# Changing a nanobody against a Bowmanella DUF3299 domain-containing protein

Target, the DUF3299 domain-containing protein from Bowmanella: MADDFRTIEWEALLPEQDQKAFDEAPPINHSDDPFAVPQADQQEADSIQQQIDEIKRQRLNAALVSTRIRSEFDKQSLRLAGFVVPLEYHADNSVQSAFLVPYFGACIHMPPPPPNQIIYLQFPPGYKVNDIYQAYWLSGILSTQLTENEVATAAYSMQVQALSPYDQ

Starting nanobody, numbered sequentially along its chain: QLQLVESGGGLVQAGGSMRLSCAASRNIFILYWGWHRQAPGKQRELVAKIERDEPDYADSVKGRFTISRDNTKNTVYLQMNSLKVEDTAVYYCAAILPLSREPYWGQGTQVTVSS

Backbone model:
């Protein structure tokens, strides 16, 4: 039987410029304390290597907040796997809106996914997300509509048509 | 605007107990809850943290303090038993959301342990 939803990976939504910035980024220090204040980078004026690293860090920082989209995915019937972060609920306590993310960010040492790696999900009544740590297949109609609220910015949105646990 | 509201602080005699509470102003998933404290003239230090249902404690409070969470109320608690004068500090709750770049902090609540 033909699949009604084309499966994509998160990297497919990432424009080439942003992918290059991540590929060229310096290593990120990982702290064991999720509440720790990030250490300021030591800046030593003078070396050409440190000037190059500064440019790469600036490009990484821009990519981490990028809202650039790939327009060919607009209005496409797609599915992808991720974690569901609920935002609002219908009167019957089913999920009304959420963000779909490939991973959780926790601090500047573990930054959240950039906006073009976050999808704003809109659910009809009846869908339940009982375990936020469970990954799910999300299927629906993707659009390039930007959503910004106090929790996050998502460069894509989806009208959800199916949700199932990720078992692969 | 997520706000964290602490309650439960005050004055207590050494050897006593006190329970702190901190509630999030919105129904939102909290990835990590933490309690920090800052005594006069000292740096703020982590006292306890909880991810999912796994608590972790500073050595100075192990066996005396218990952190817990109630996800239905978006609330974290710190039960403090066998209090000592050196536990006197301003206690701050902290929360990390899955998609935030920085922790959210409460305003702090004073805990004073008298001998």
């Amino acid at each position: 039987m033909a699949d009604d939803f084309r499966t994509i990976e998160w990297e497919a939504l990432l424009p080439e410029q942003d992918q290059k910035a991540f590929d060229e980024a310096p290593p990120i220090n990982h702290s064991d304390d999720p509440f720790a204040v990030p250490q300021a980078d030591q800046q030593e004026a003078d070396s050409i290597q440190q000037q190059i690293d500064e440019i790469k860090r600036q490009r990484l920082n821009a990519a981490l907040v990028s809202t650039r989209i790939r327009s060919e995915f607009d209005k496409q019937s797609l599915r992808l796997a991720g974690f569901v972060v609920p935002l609002e609920y219908h009167a019957d306590n089913s999920v009304q809106s959420a963000f779909l993310v490939p991973y959780f960010g926790a601090c500047i040492h573990m930054p959240p996914p950039p906006p073009n790696q976050i999808i704003y999900l809109q659910f009809p009544p009846g869908y339940k997300v009982n375990d936020i740590y469970q990954a799910y297949w999300l299927s629906g109609i993707l659009s390039t509509q930007l959503t910004e609220n106090e929790v996050a910015t998502a460069a894509y949105s989806m009208q959800v048509q199916a949700l199932s646990p990720y078992d692969q | 605007q997520l706000q964290l509201v602490e309650s439960g602080g005050g004055l207590v005699q050494a050897g006593g107990s006190m329970r702190l509470s901190c509630a999030a102003s919105r129904n939102i998933f909290i990835l990590y809850w933490g309690w920090h404290r800052q005594a006069p003239g000292k740096q703020r230090e982590l006292v306890a943290k909880i991810e999912r249902d796994e608590p972790d404690y500073a050595d100075s409070v192990k066996g005396r303090f218990t952190i817990s969470r109630d996800n239905t109320k978006n609330t974290v608690y710190l039960q403090m038993n066998s209090l000592k004068v050196e536990d006197t500090a301003v206690y701050y709750c902290a929360a990390i959301l899955p998609l935030s770049r920085e922790p959210y902090w409460g305003q702090g609540t004073q805990v004073t342990v008298s001998s």

All structures and effects on binding described here come from computer prediction, not from experiment.

## 1. P98A

What happens when P98 in the binder's CDR3 becomes alanine?

Prediction: The variant ranks about level with the starting design, which remains the current lead. Proline rests against target V85 and F104. Alanine keeps only F104, while binder L99 picks up target P113, perhaps offsetting the loss.

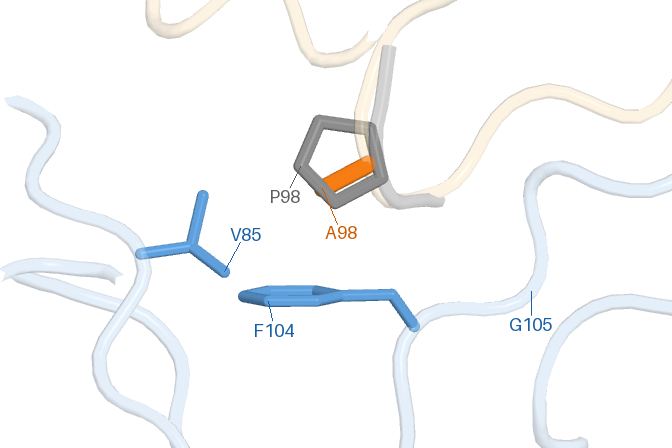
P98A beside target V85, F104 and G105, with the old side chain gray, the new one orange and target residues blue. Throughout, dashed lines are the polar contacts of just the one model drawn; the discussion ignores those that don't recur across predictions.

## 2. I96Y

How does tyrosine fare in place of CDR3 residue I96?

Prediction: It ranks lower. Isoleucine fits against target loop residues P34, F35 and A106. The variant cannot be placed reliably, so crowding by the larger ring is only a possible explanation.

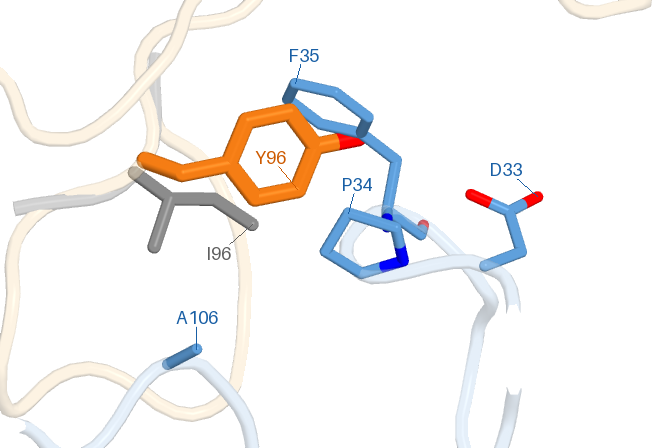
I96Y laid onto the earlier design's pose, near target D33, P34, F35 and A106.

## 3. Y104K

What does lysine do in place of the binder's Y104, at the end of CDR3?

Prediction: The ranking is essentially unchanged, and tyrosine stays. It only grazes target E150, and lysine, despite its complementary charge, finds no lasting partner.

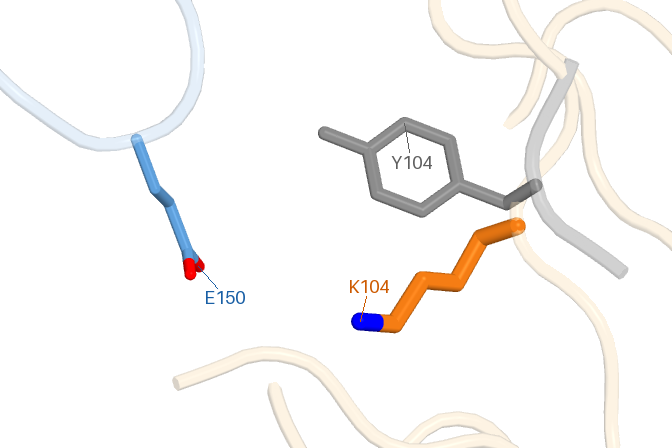
Y104K with target E150.

## 4. R26Y and S100Y

What if tyrosines replace both R26 in CDR1 and S100 in CDR3?

Prediction: The pair ranks lower. In the current lead, R26 forms a salt bridge with target E150, and S100 brushes target G105, A106 and P112. The variant's pose is uncertain. Lost charge pairing, added bulk or both could be responsible.

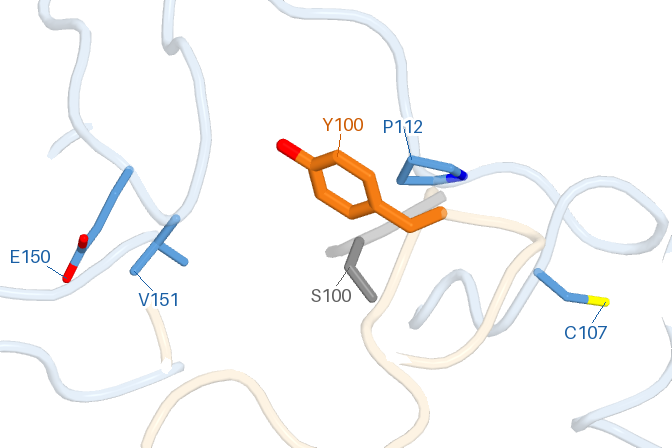
S100Y laid onto the earlier design's pose, near target C107, P112, E150 and V151.

## 5. P103V

How does the design respond to valine at P103 in CDR3?

Prediction: It ranks about the same, so the change is set aside. Proline's contact with target F35 disappears and the pose shifts. Binder L97 now meets target E150, and binder S100 hydrogen-bonds to the backbone of E150 and V151, which may compensate.

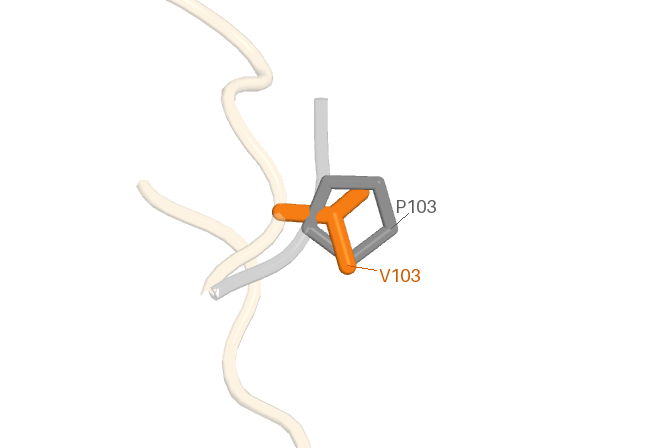
P103V, with the old binder laid onto the new pose.

## 6. P98W and L99Q

What follows when CDR3 neighbors P98 and L99 become tryptophan and glutamine?

Prediction: This variant ranks lower. Proline lies against target V85 and F104, and leucine sits in a hydrophobic patch formed by target F99, V101, V151 and A152. No dependable pose emerges afterward. A bulky ring or a polar amide could each suit this surface poorly, but their effects cannot be separated.

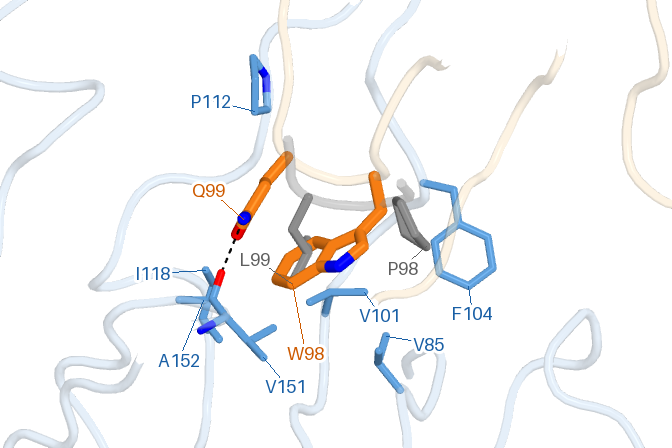
P98W and L99Q among target residues including V85, V101, F104 and V151.

## 7. A95R

What is the effect of arginine at A95, early in CDR3?

Prediction: The design ranks lower. Alanine lightly touches target F35. A long, charged side chain may be hard to accommodate beside that ring, though the variant's placement is too uncertain to tell.

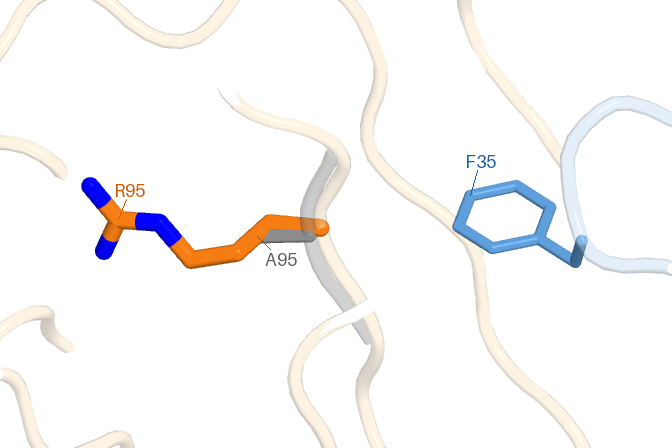
A95R laid onto the earlier design's pose, beside target F35.

## 8. L31A

What happens if L31 in CDR1 becomes alanine?

Prediction: Alanine ranks lower than leucine. L31 leans on the rings of target F104 and Y133, and without it the binder has no well-defined pose. A methyl group probably cannot fill the same space.

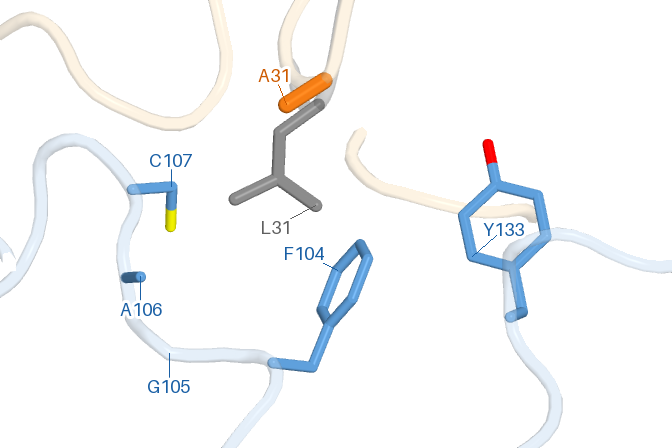
L31A near target F104, G105, A106, C107 and Y133.

## 9. P98G

How does glycine compare with the binder's P98?

Prediction: It ranks lower. Proline's contacts with target V85 and F104 give way to an unresolved pose. Since alanine is tolerated, the ring itself seems dispensable. Glycine may loosen the loop too much or offer too little nonpolar surface.

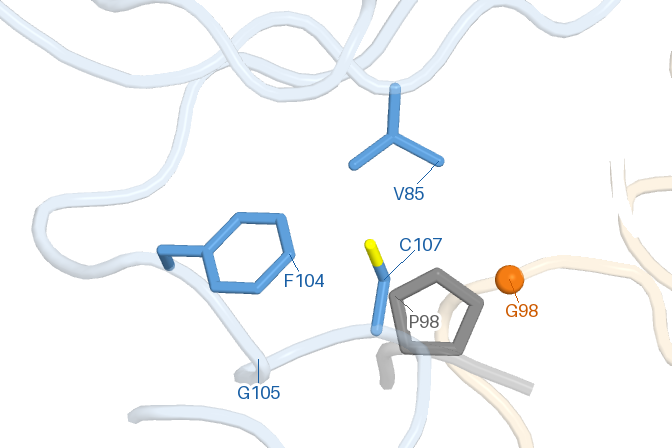
P98G with target V85, F104, G105 and C107.

## 10. L99I

What comes of exchanging L99 in CDR3 for its isomer, isoleucine?

Prediction: The variant ranks higher and becomes the current lead. Isoleucine keeps leucine's contacts with target F99, V101, V151 and A152, and adds V85. Branching closer to the backbone appears to fit this hydrophobic patch, built mostly from strands, more closely.

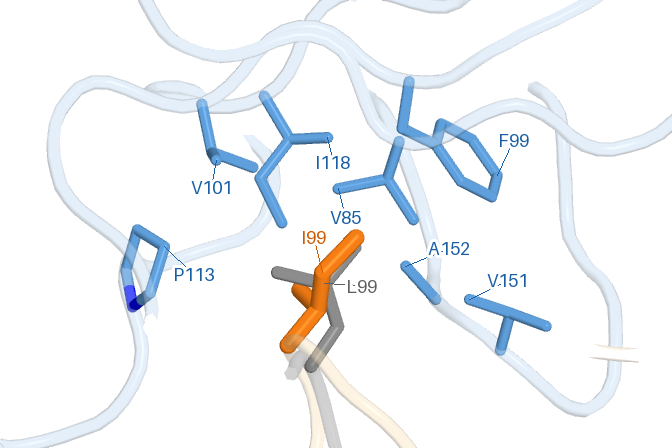
L99I among target residues including V85, F99, V101, V151 and A152.

## 11. L31V

How does valine fare at L31 in CDR1?

Prediction: It ranks lower, and leucine stays. In the current lead, L31 lies against target F104 and G105, whereas the valine variant cannot be positioned with confidence. Together with L31A, this suggests that the site needs reach as well as hydrophobicity.

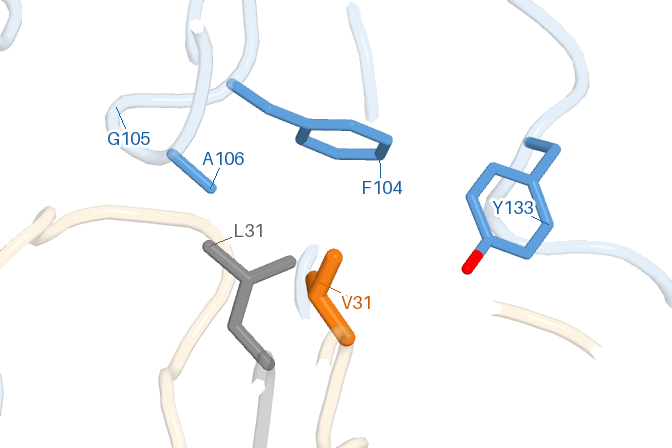
L31V beside target F104, G105, A106 and Y133.

## 12. Y104R

What if the binder's Y104 becomes arginine?

Prediction: Arginine ranks higher and joins I99 in the current lead. A glancing contact with target E150 becomes a salt bridge. Elsewhere, the backbone of binder L2 hydrogen-bonds to E150, binder S100 meets target V151, and binder R101 hydrogen-bonds to the backbone of target C107.

Arginine's longer, forked side chain may engage the carboxylate where lysine does not, although lysine was tried before L99I was present.

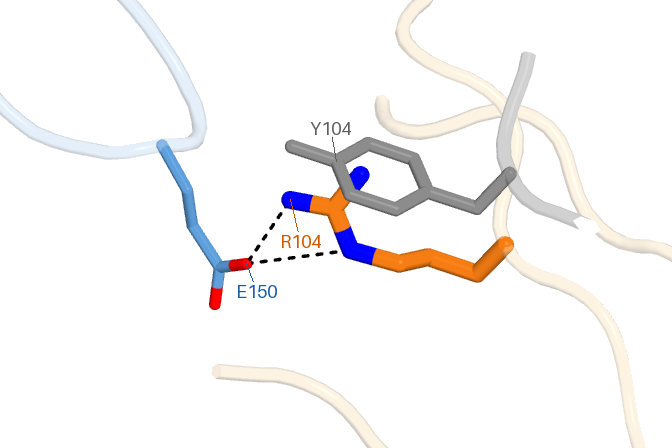
Y104R with target E150.

## 13. R101F

What does phenylalanine do in place of R101 in CDR3?

Prediction: The change ranks lower. Arginine hydrogen-bonds to the backbone of target C107 and M110 and rests on P112. Phenylalanine touches target P111 and P112 but cannot make those bonds. Binder L2 and L97 also lose target E150, and binder I99 loses target V151. The extra ring contact apparently does not repay these losses.

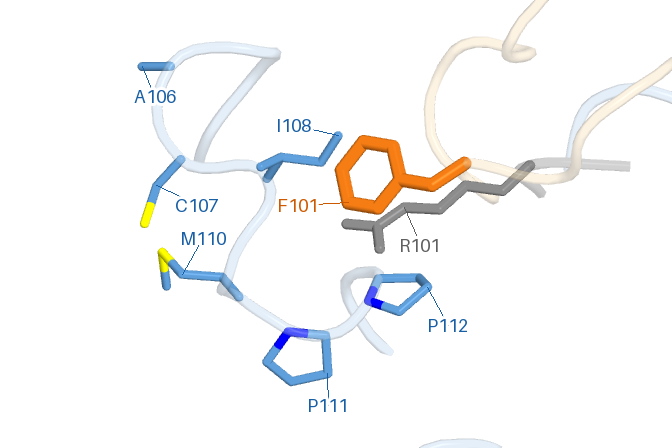
R101F near target residues including C107, M110, P111 and P112.

## 14. I99L

With R104 in place, what happens when the binder's I99 returns to leucine?

Prediction: The variant ranks far lower, so isoleucine stays. I99 contacts target V85, F99, V101, V151 and A152, while leucine now leaves the pose in doubt. This agrees with the earlier preference for isoleucine, but the contacts do not explain why the gap is larger here.

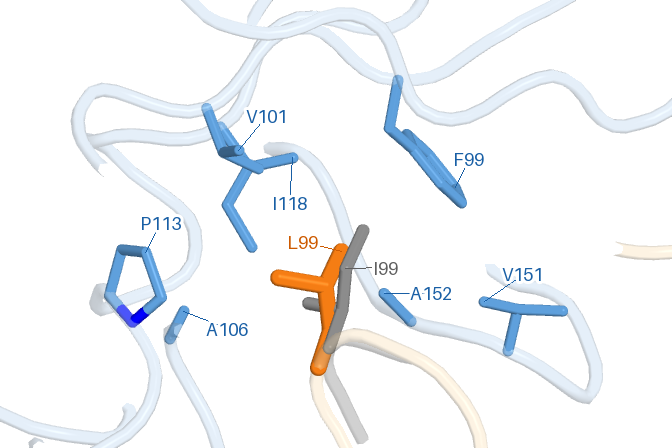
I99L among target residues including F99, V101, V151 and A152.

## 15. Y32L and E102K

How does the design fare with leucine at Y32 in CDR1 and lysine at E102 in CDR3?

Prediction: It ranks higher, and both changes enter the current lead. Tyrosine contacts target P34 and I108, while leucine has no consistent partner. Binder residue 102 only skims target E150 before and after. Replacing a negative charge near E150 might ease repulsion, but the contacts do not explain the gain, and neither change can be credited alone.

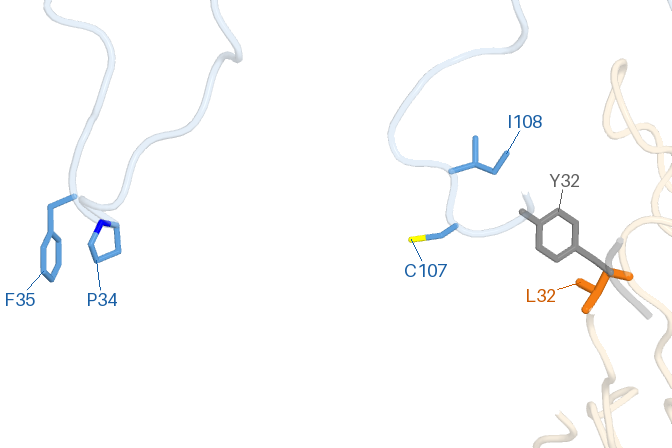
Y32L with target P34, F35, C107 and I108.

## 16. R104D

What follows when the binder's R104 becomes aspartate?

Prediction: Aspartate ranks far lower and is not kept. The salt bridge to target E150 vanishes, binder L2 and L97 lose E150 too, and binder F29 loses target F104. New hydrogen bonds link the backbones of binder P98 and target G105, and binder R101 to the backbone of target L64, but seem insufficient. Charge repulsion may add to the cost of losing the bridge.

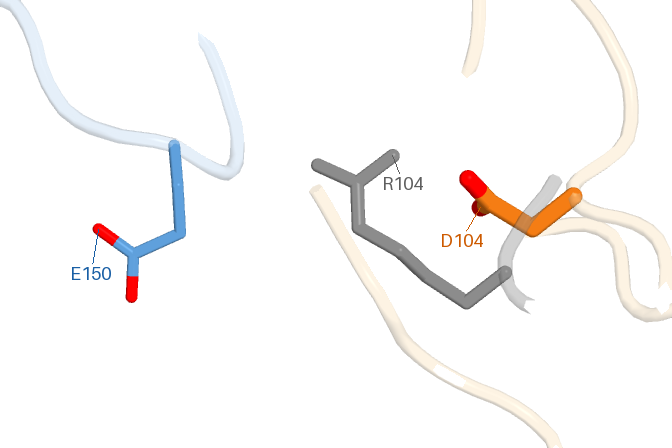
R104D with target E150.

## The resulting design

The best design overall is variant 15, which carries Y32L, L99I, E102K and Y104R. It ranks far higher than the start, and its interface is predicted with confidence.

Final sequence: QLQLVESGGGLVQAGGSMRLSCAASRNIFILLWGWHRQAPGKQRELVAKIERDEPDYADSVKGRFTISRDNTKNTVYLQMNSLKVEDTAVYYCAAILPISRKPRWGQGTQVTVSS

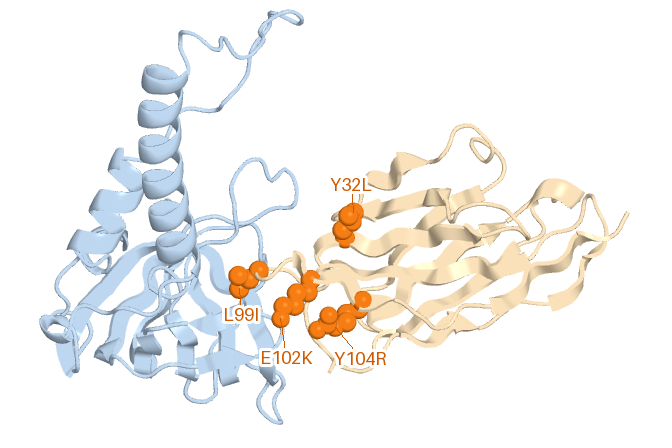
The whole final complex, with the target pale blue, the binder pale orange and side chains that differ from the start as orange spheres.

## What this target wants from a binder

The predictions favor a close hydrophobic fit to target V85, F99, V101, V151 and A152, with isoleucine preferred over leucine at binder position 99. Next to it, position 98 takes proline or alanine. In CDR1, F29 and L31 cover target F104 and nearby loop residues, and position 31 prefers leucine to shorter side chains. Binder F29 and R52 also lie against target Y133.

Around target E150, the predictions favor arginine at binder position 104, which forms a salt bridge alongside that of R26. The target's backbone offers further partners: binder R101 hydrogen-bonds to M110, S100 to E150 and V151, and E51 to A106. Of these hydrogen-bonding residues, only R101 is tested alone.

For predicted binding, the binder changes to avoid are aspartate at 104, phenylalanine at 101, glycine at 98, alanine or valine at 31, and the bulky A95R and I96Y. The pairs R26Y with S100Y and P98W with L99Q are also disfavored, while Y32L and E102K are supported only together.